Biochemist: A phenylalanine on one of the target's helices catches my eye, with small glycines and alanines around it and charged loops nearby. The target is the medium/long-chain acyl-CoA thioesterase YigI from Myxococcota: MQSKDVAPEFAGLARFMEAGIPFNAMLGVHVDRLVRGECVLRIPWNDRLIGDPTRPAVHGGVISMLADTSGGAVCFSMLDNRDDRVSTVDLRVDYLRPGPSQDLLCRAKVIRMGNKVAVTRMEVFAHALPAAGEEGEPIATAQAVYNVVRRSE

The starting design is an 89-residue minibinder: DDDDDDDDRRLIRAFQFEAFYVEAVLARYPRRAADDGDDDAEDELEEALRQLERKAEDVLRRLAGNPRAMARVRREFRSLKLRAYQRRQ

Here is the predicted structure of the unmutated complex.
Amino acid sequence: MQSKDVAPEFAGLARFMEAGIPFNAMLGVHVDRLVRGECVLRIPWNDRLIGDPTRPAVHGGVISMLADTSGGAVCFSMLDNRDDRVSTVDLRVDYLRPGPSQDLLCRAKVIRMGNKVAVTRMEVFAHALPAAGEEGEPIATAQAVYNVVRRSE
Amino acid sequence: DDDDDDDDRRLIRAFQFEAFYVEAVLARYPRRAADDGDDDAEDELEEALRQLERKAEDVLRRLAGNPRAMARVRREFRSLKLRAYQRRQ
Repeated sequence: MQSKDVAPEFAGLARFMEAGIPFNAMLGVHVDRLVRGECVLRIPWNDRLIGDPTRPAVHGGVISMLADTSGGAVCFSMLDNRDDRVSTVDLRVDYLRPGPSQDLLCRAKVIRMGNKVAVTRMEVFAHALPAAGEEGEPIATAQAVYNVVRRSE
Repeated sequence: DDDDDDDDRRLIRAFQFEAFYVEAVLARYPRRAADDGDDDAEDELEEALRQLERKAEDVLRRLAGNPRAMARVRREFRSLKLRAYQRRQ
């Protein structure tokens, strides 16, 4: 997917995810889609992502990083105030198959946005997302729990 | 009713996300350049500030009729611009 599908109110958040977070910028994280409660983030392939050079296969840490930051982005899309913060409490990643030397895409969705706890679900795909309505075959799936700190409005 | 308040809140949030990005750029901005070779950091901050100003102007126009929300956006915008100016000195 080459086009950008970012709701106008989230333009700044998308720039923050791409360029404001130094680690995301270093990996070339791109926001393909960002709406309230849902996003698609992408890391374009490069050889520095290799974890097992004999196959080659992407480093599992890149997959977990992409899942975690995608979950964070959707949580931010649900926050009401400037000073509200989220931090990861728990991230569980199921690595289903080796990541090939291709772009990585993570589709993330808010499952629950509570007052103090948020839960998200992520699916990581290589190359492209599945066609609309298809489940596809992710290379990894994840679920994360975030602590939500709400400041005064 | 409540839908109007939700729209204004979304407008304030849209501005605040732009401010959030500017704050991230400022955090990376060299406090005092060791040499003159850091033109990319200056260009990035100038572009971020232009985007913030355009967003602020758009949001303020759309918040017409809500003086409290307008005051909040103006205050946050002025505060961040001052911080950016001070950092560039």

Structural biologist: That phenylalanine is the target's F16, which faces the binder's first helix. All the structures and binding changes here are computed, not measured. Each step is compared with the reference, meaning the best design so far.

Biochemist: The binder's Y21, on helix 1, rests against target R15 and A19. Is Y21G predicted to bind more tightly or more loosely?

Structural biologist: More loosely, and the complex can't be modelled reliably. Glycine probably costs both the ring's packing surface and some helix stability.

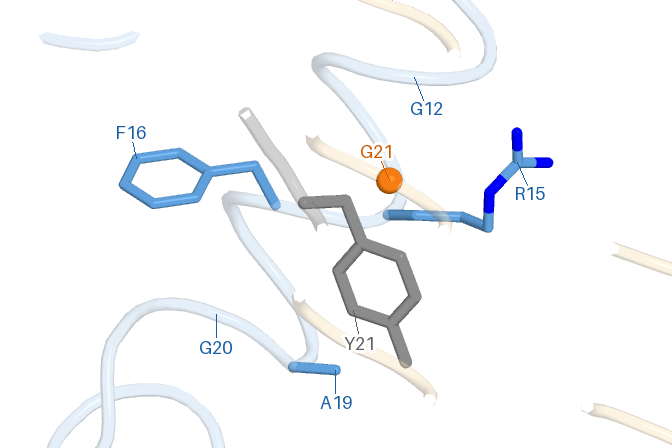
Y21G beside target R15, F16 and A19, with the old side chain gray, the new one orange and target residues blue. Here and below, any dashes link polar atoms that lie close in one sampled model; the description keeps to bonds found in a majority of the models.

Biochemist: Further along that helix, E23 forms a salt bridge with target R82. Would E23Y hurt?

Structural biologist: Yes, it's predicted to hurt. The pose becomes uncertain, but a bulky, neutral ring is plausibly a poor substitute for an acid beside arginine.

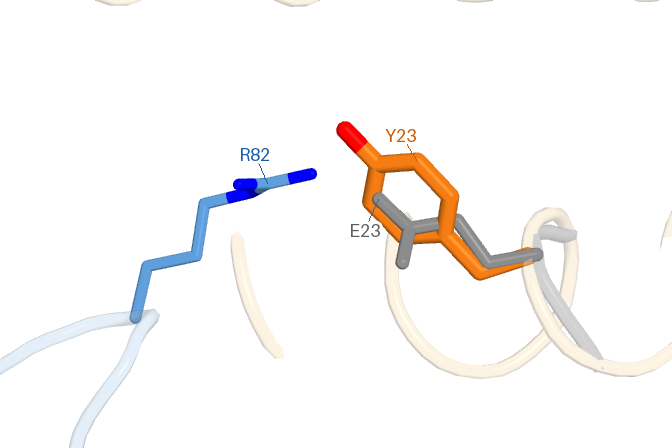
E23Y, laid onto the earlier design's pose, near target R82.

Biochemist: The binder's F20, also on helix 1, packs against target F16. Is F20L a stronger binder in the model?

Structural biologist: Yes, stronger, so it becomes the reference. Leucine still meets F16 and may fit the space better. Elsewhere, binder R10 loses a like-charge encounter with target R36, while binder R13 gives up its hydrogen bond to target N81's backbone.

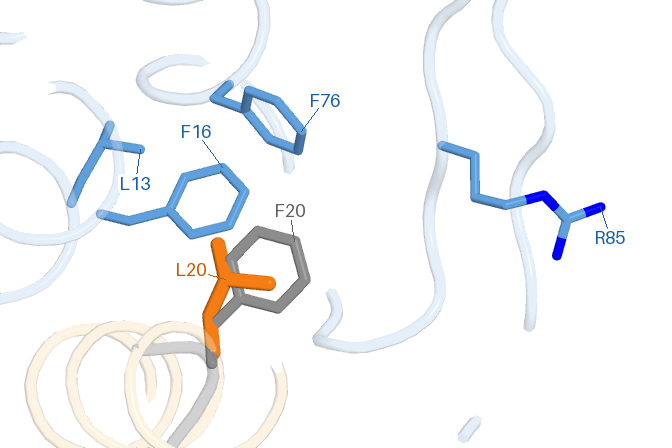
F20L with target L13, F16 and F76.

Biochemist: E18, on helix 1, pairs with target R15, packs against target G12 and hydrogen-bonds to its backbone. With E18D alone, would binding stay the same?

Structural biologist: Yes, about the same by prediction, and E18 stays. The shorter acid keeps only the hydrogen bond, which suggests the salt bridge is dispensable.

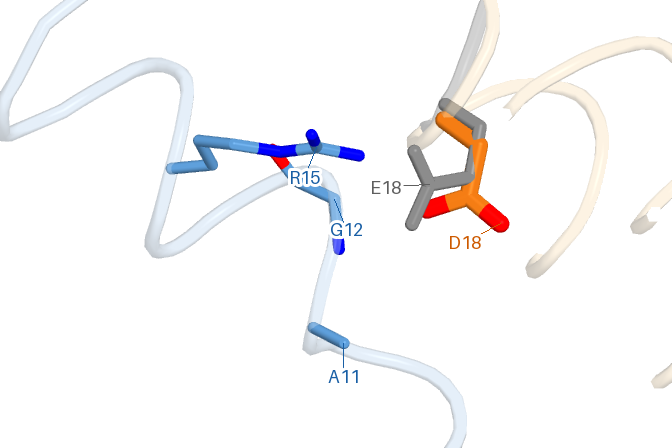
E18D with target G12 and R15.

Biochemist: On helix 1, R10 grazes target E9, A14 packs against it, and Y21 lies on target R15, A19 and G20. What do R10I, A14G and Y21K together do?

Structural biologist: They greatly loosen the predicted interaction, leaving no dependable pose. Lysine could repel R15 and glycine could weaken the helix, but no single mutation can be blamed.

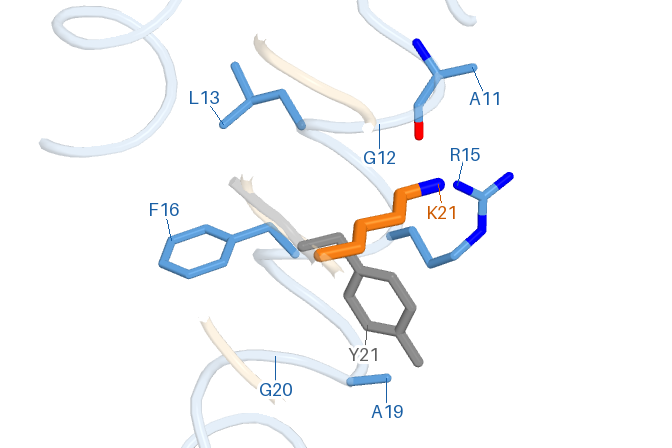
Y21K, laid onto the earlier design's pose, with target R15, F16, A19 and G20.

Biochemist: R13, on the same helix, hydrogen-bonds to target L79's backbone and leans on target D80. Any benefit from R13W?

Structural biologist: None; it's a large predicted liability. Tryptophan keeps both contacts and adds packing against target R36. I infer that a flexible positive side chain suits the acidic D80 better than a rigid ring.

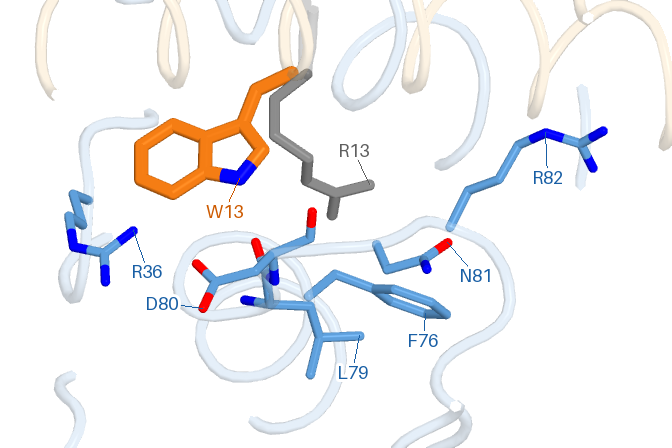
R13W with target R36, L79 and D80.

Biochemist: In the current reference, binder E23 only brushes target R82. Is E23W tighter or looser?

Structural biologist: Looser, the model says. Tryptophan finds no lasting contact with the target. As with tyrosine, removing a negative charge near R82 may be the cost.

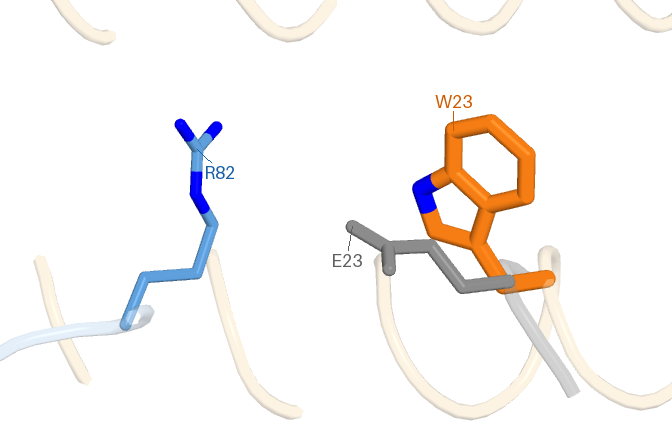
E23W near target R82.

Biochemist: The binder's L20 sits against target F16. Would L20I hurt?

Structural biologist: Yes, badly, according to the prediction. Isoleucine also packs against F16, so the contacts don't explain it. Perhaps branching next to the backbone suits this helix or this space poorly.

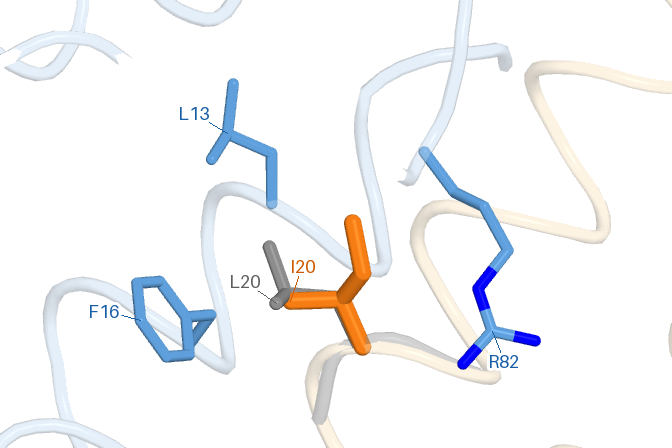
L20I with target L13 and F16.

Biochemist: E44, on the binder's helix 2, has no persistent contact with the target. Is E44Q stronger?

Structural biologist: Yes, it's predicted to be stronger and is carried forward. Glutamine just grazes target A19, and binder R10 is again near target R36. Neither accounts for the gain; shedding a charge from an acidic stretch of the binder might.

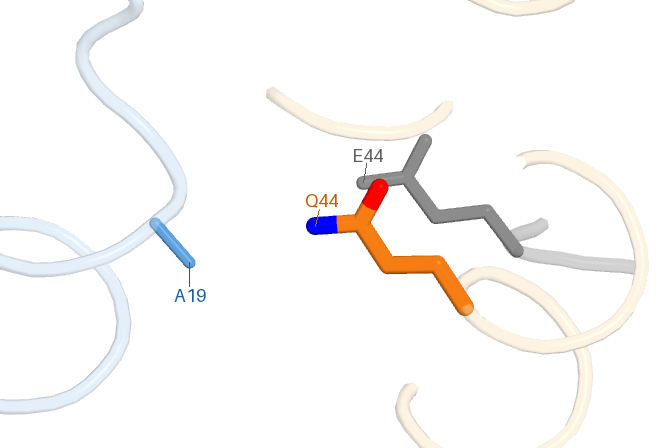
E44Q near target A19.

Biochemist: Binder L20 meets target F16, while on helix 3, R72 skims target E153 and E76 pairs with target R82. With L20A, R72V and E76K, would binding stay the same?

Structural biologist: No, predicted binding drops sharply, and the binder can't be placed with confidence. Less hydrophobic surface against F16 and a reversed charge beside R82 are both suspects, but their effects can't be separated.

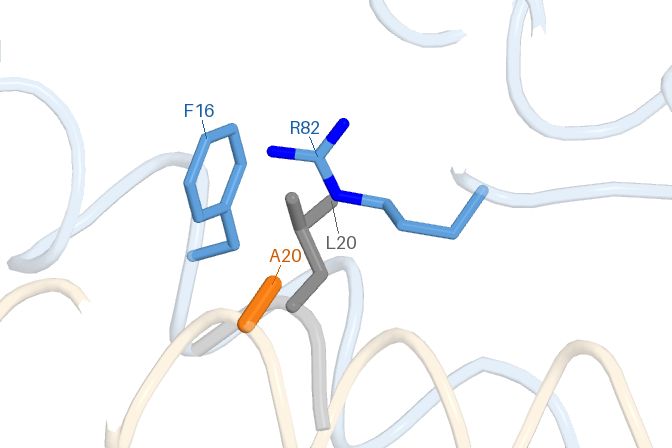
L20A with target F16 and R82.

Biochemist: Helix 1's A14 packs against target E9. What does A14R do to the interaction?

Structural biologist: It loosens it greatly in the model. Arginine still packs against E9 but forms no salt bridge. There is probably too little room for a long side chain.

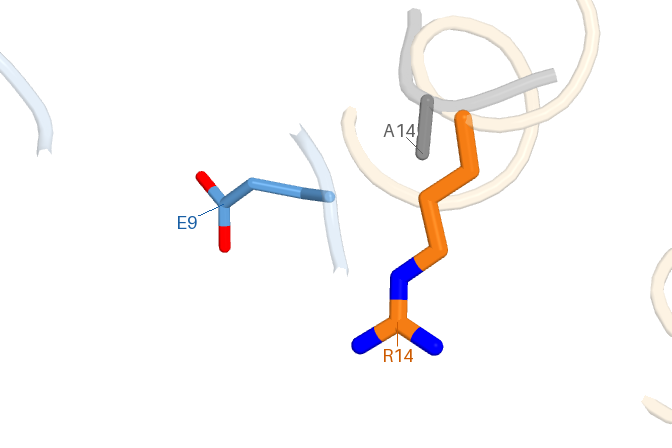
A14R with target E9.

Biochemist: R28, on helix 1, packs against target P22, while D43 and E46, on helix 2, make no sustained target contact. Any benefit from R28N, D43A and E46R together?

Structural biologist: Yes, a predicted benefit, and all three join the reference. N28 lightly touches target G20 and P22, while A43 and R46 stay clear. Binder R72 now packs against target E153, and binder R10 leaves target R36. Reduced acidity on helix 2 may help, but the credit belongs to the set.

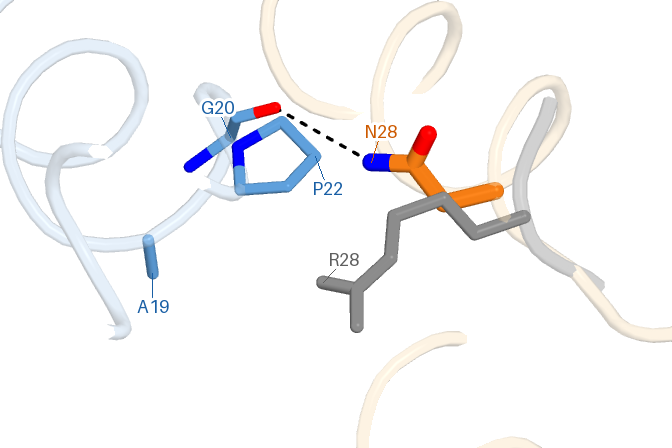
R28N with target A19, G20 and P22.

Biochemist: In this reference, binder A14 still lies against target E9. Is A14R tighter or looser here?

Structural biologist: Much looser again, by prediction. Arginine touches E9, but packing is lost between binder R9 and target D80, binder Y21 and target F16, and binder R72 and target E153. The extra bulk may be nudging the binder out of position.

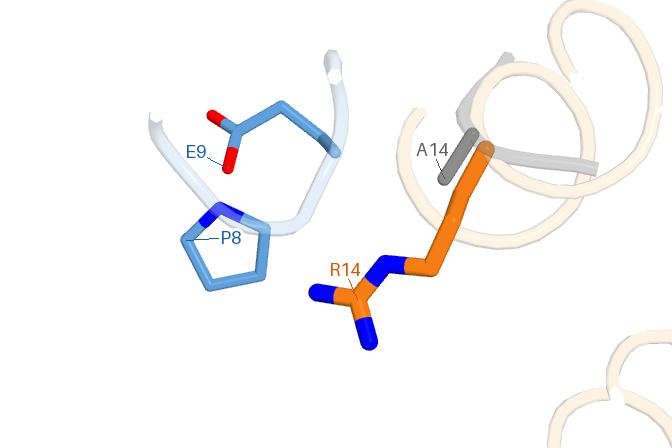
A14R with target P8 and E9.

Biochemist: Binder N28 skims target G20 and P22. Q51, on helix 2, packs against and hydrogen-bonds to target R15, and R88, on helix 3, has no regular target contact. Would N28Q, Q51R and R88M hurt?

Structural biologist: Yes, they're predicted to hurt. Q28 hydrogen-bonds to G20's backbone and packs against P22, and M88 stays clear. R51 still packs against R15, but trades the hydrogen bond for a like charge. Binder R9 and R72 also lose their packing against the target. Repulsion from R15 is plausible, though this step doesn't isolate it.

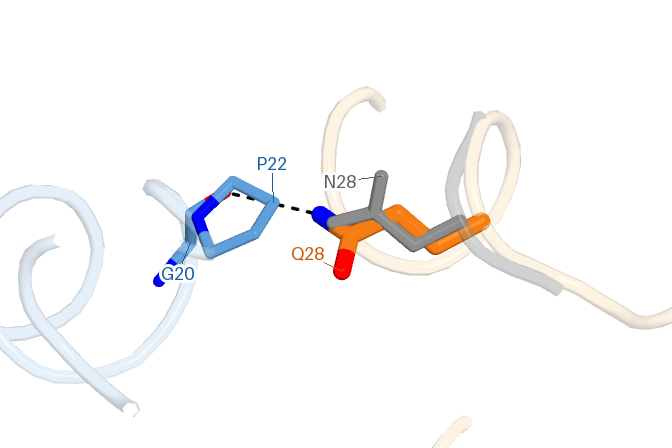
N28Q with target G20 and P22.

Biochemist: Binder E23 now has no stable contact with the target. Is E23D a stronger binder?

Structural biologist: Yes, stronger in the prediction, and it's kept. Aspartate forms a salt bridge with target R82, despite lying near the like charge of target D83. Binder R9 also pairs with target D80, and binder R13 pairs with target E9 and packs against target F10. The shorter acid seems to present its charge better, consistent with both neutral rings faring worse.

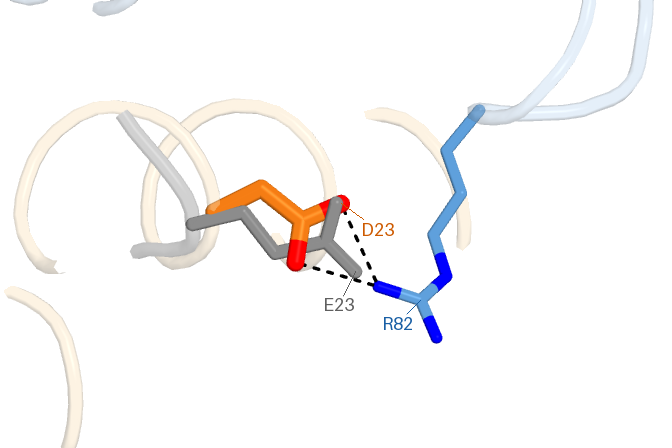
E23D with target R82.

Biochemist: Which design is best overall?

Structural biologist: That one, carrying F20L, E23D, R28N, D43A, E44Q and E46R. It is predicted to bind far better than the start, with a confidently modelled interface. Its sequence is: DDDDDDDDRRLIRAFQFEALYVDAVLANYPRRAADDGDDDAEAQLREALRQLERKAEDVLRRLAGNPRAMARVRREFRSLKLRAYQRRQ

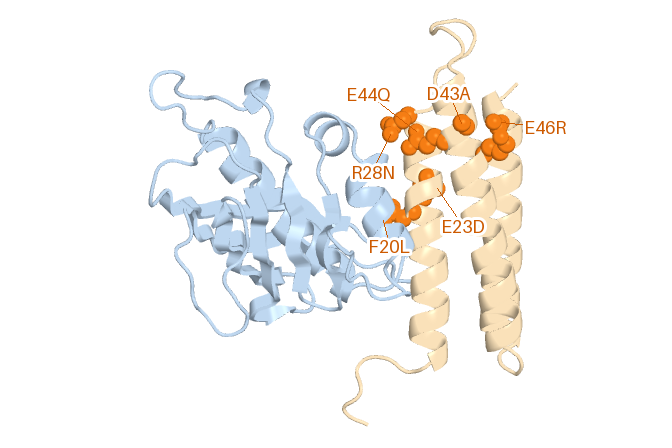
The final complex, with the target pale blue, the binder pale orange and side chains that differ from the start as orange spheres.

Biochemist: So what does this target want from a binder?

Structural biologist: The predictions favor a helix with a hydrophobic center: leucine at binder position 20 against target F16, tyrosine at 21 across target R15 to G20, and a small alanine at 14 against target E9. Binder F17 and A24 add packing, though neither is varied here.

Around that center, they favor complementary charges: arginine at 13 toward target E9 and D80, and a short acid at 23 toward target R82, which binder E76 also meets. Either acid serves at 18, and a less acidic helix 2 appears helpful.

They disfavor arginine at 14, tryptophan at 13, isoleucine at 20, glycine at 21 and the large aromatics at 23. Positive charges facing target R15 or R82 also look risky, although that evidence comes only from combined mutations.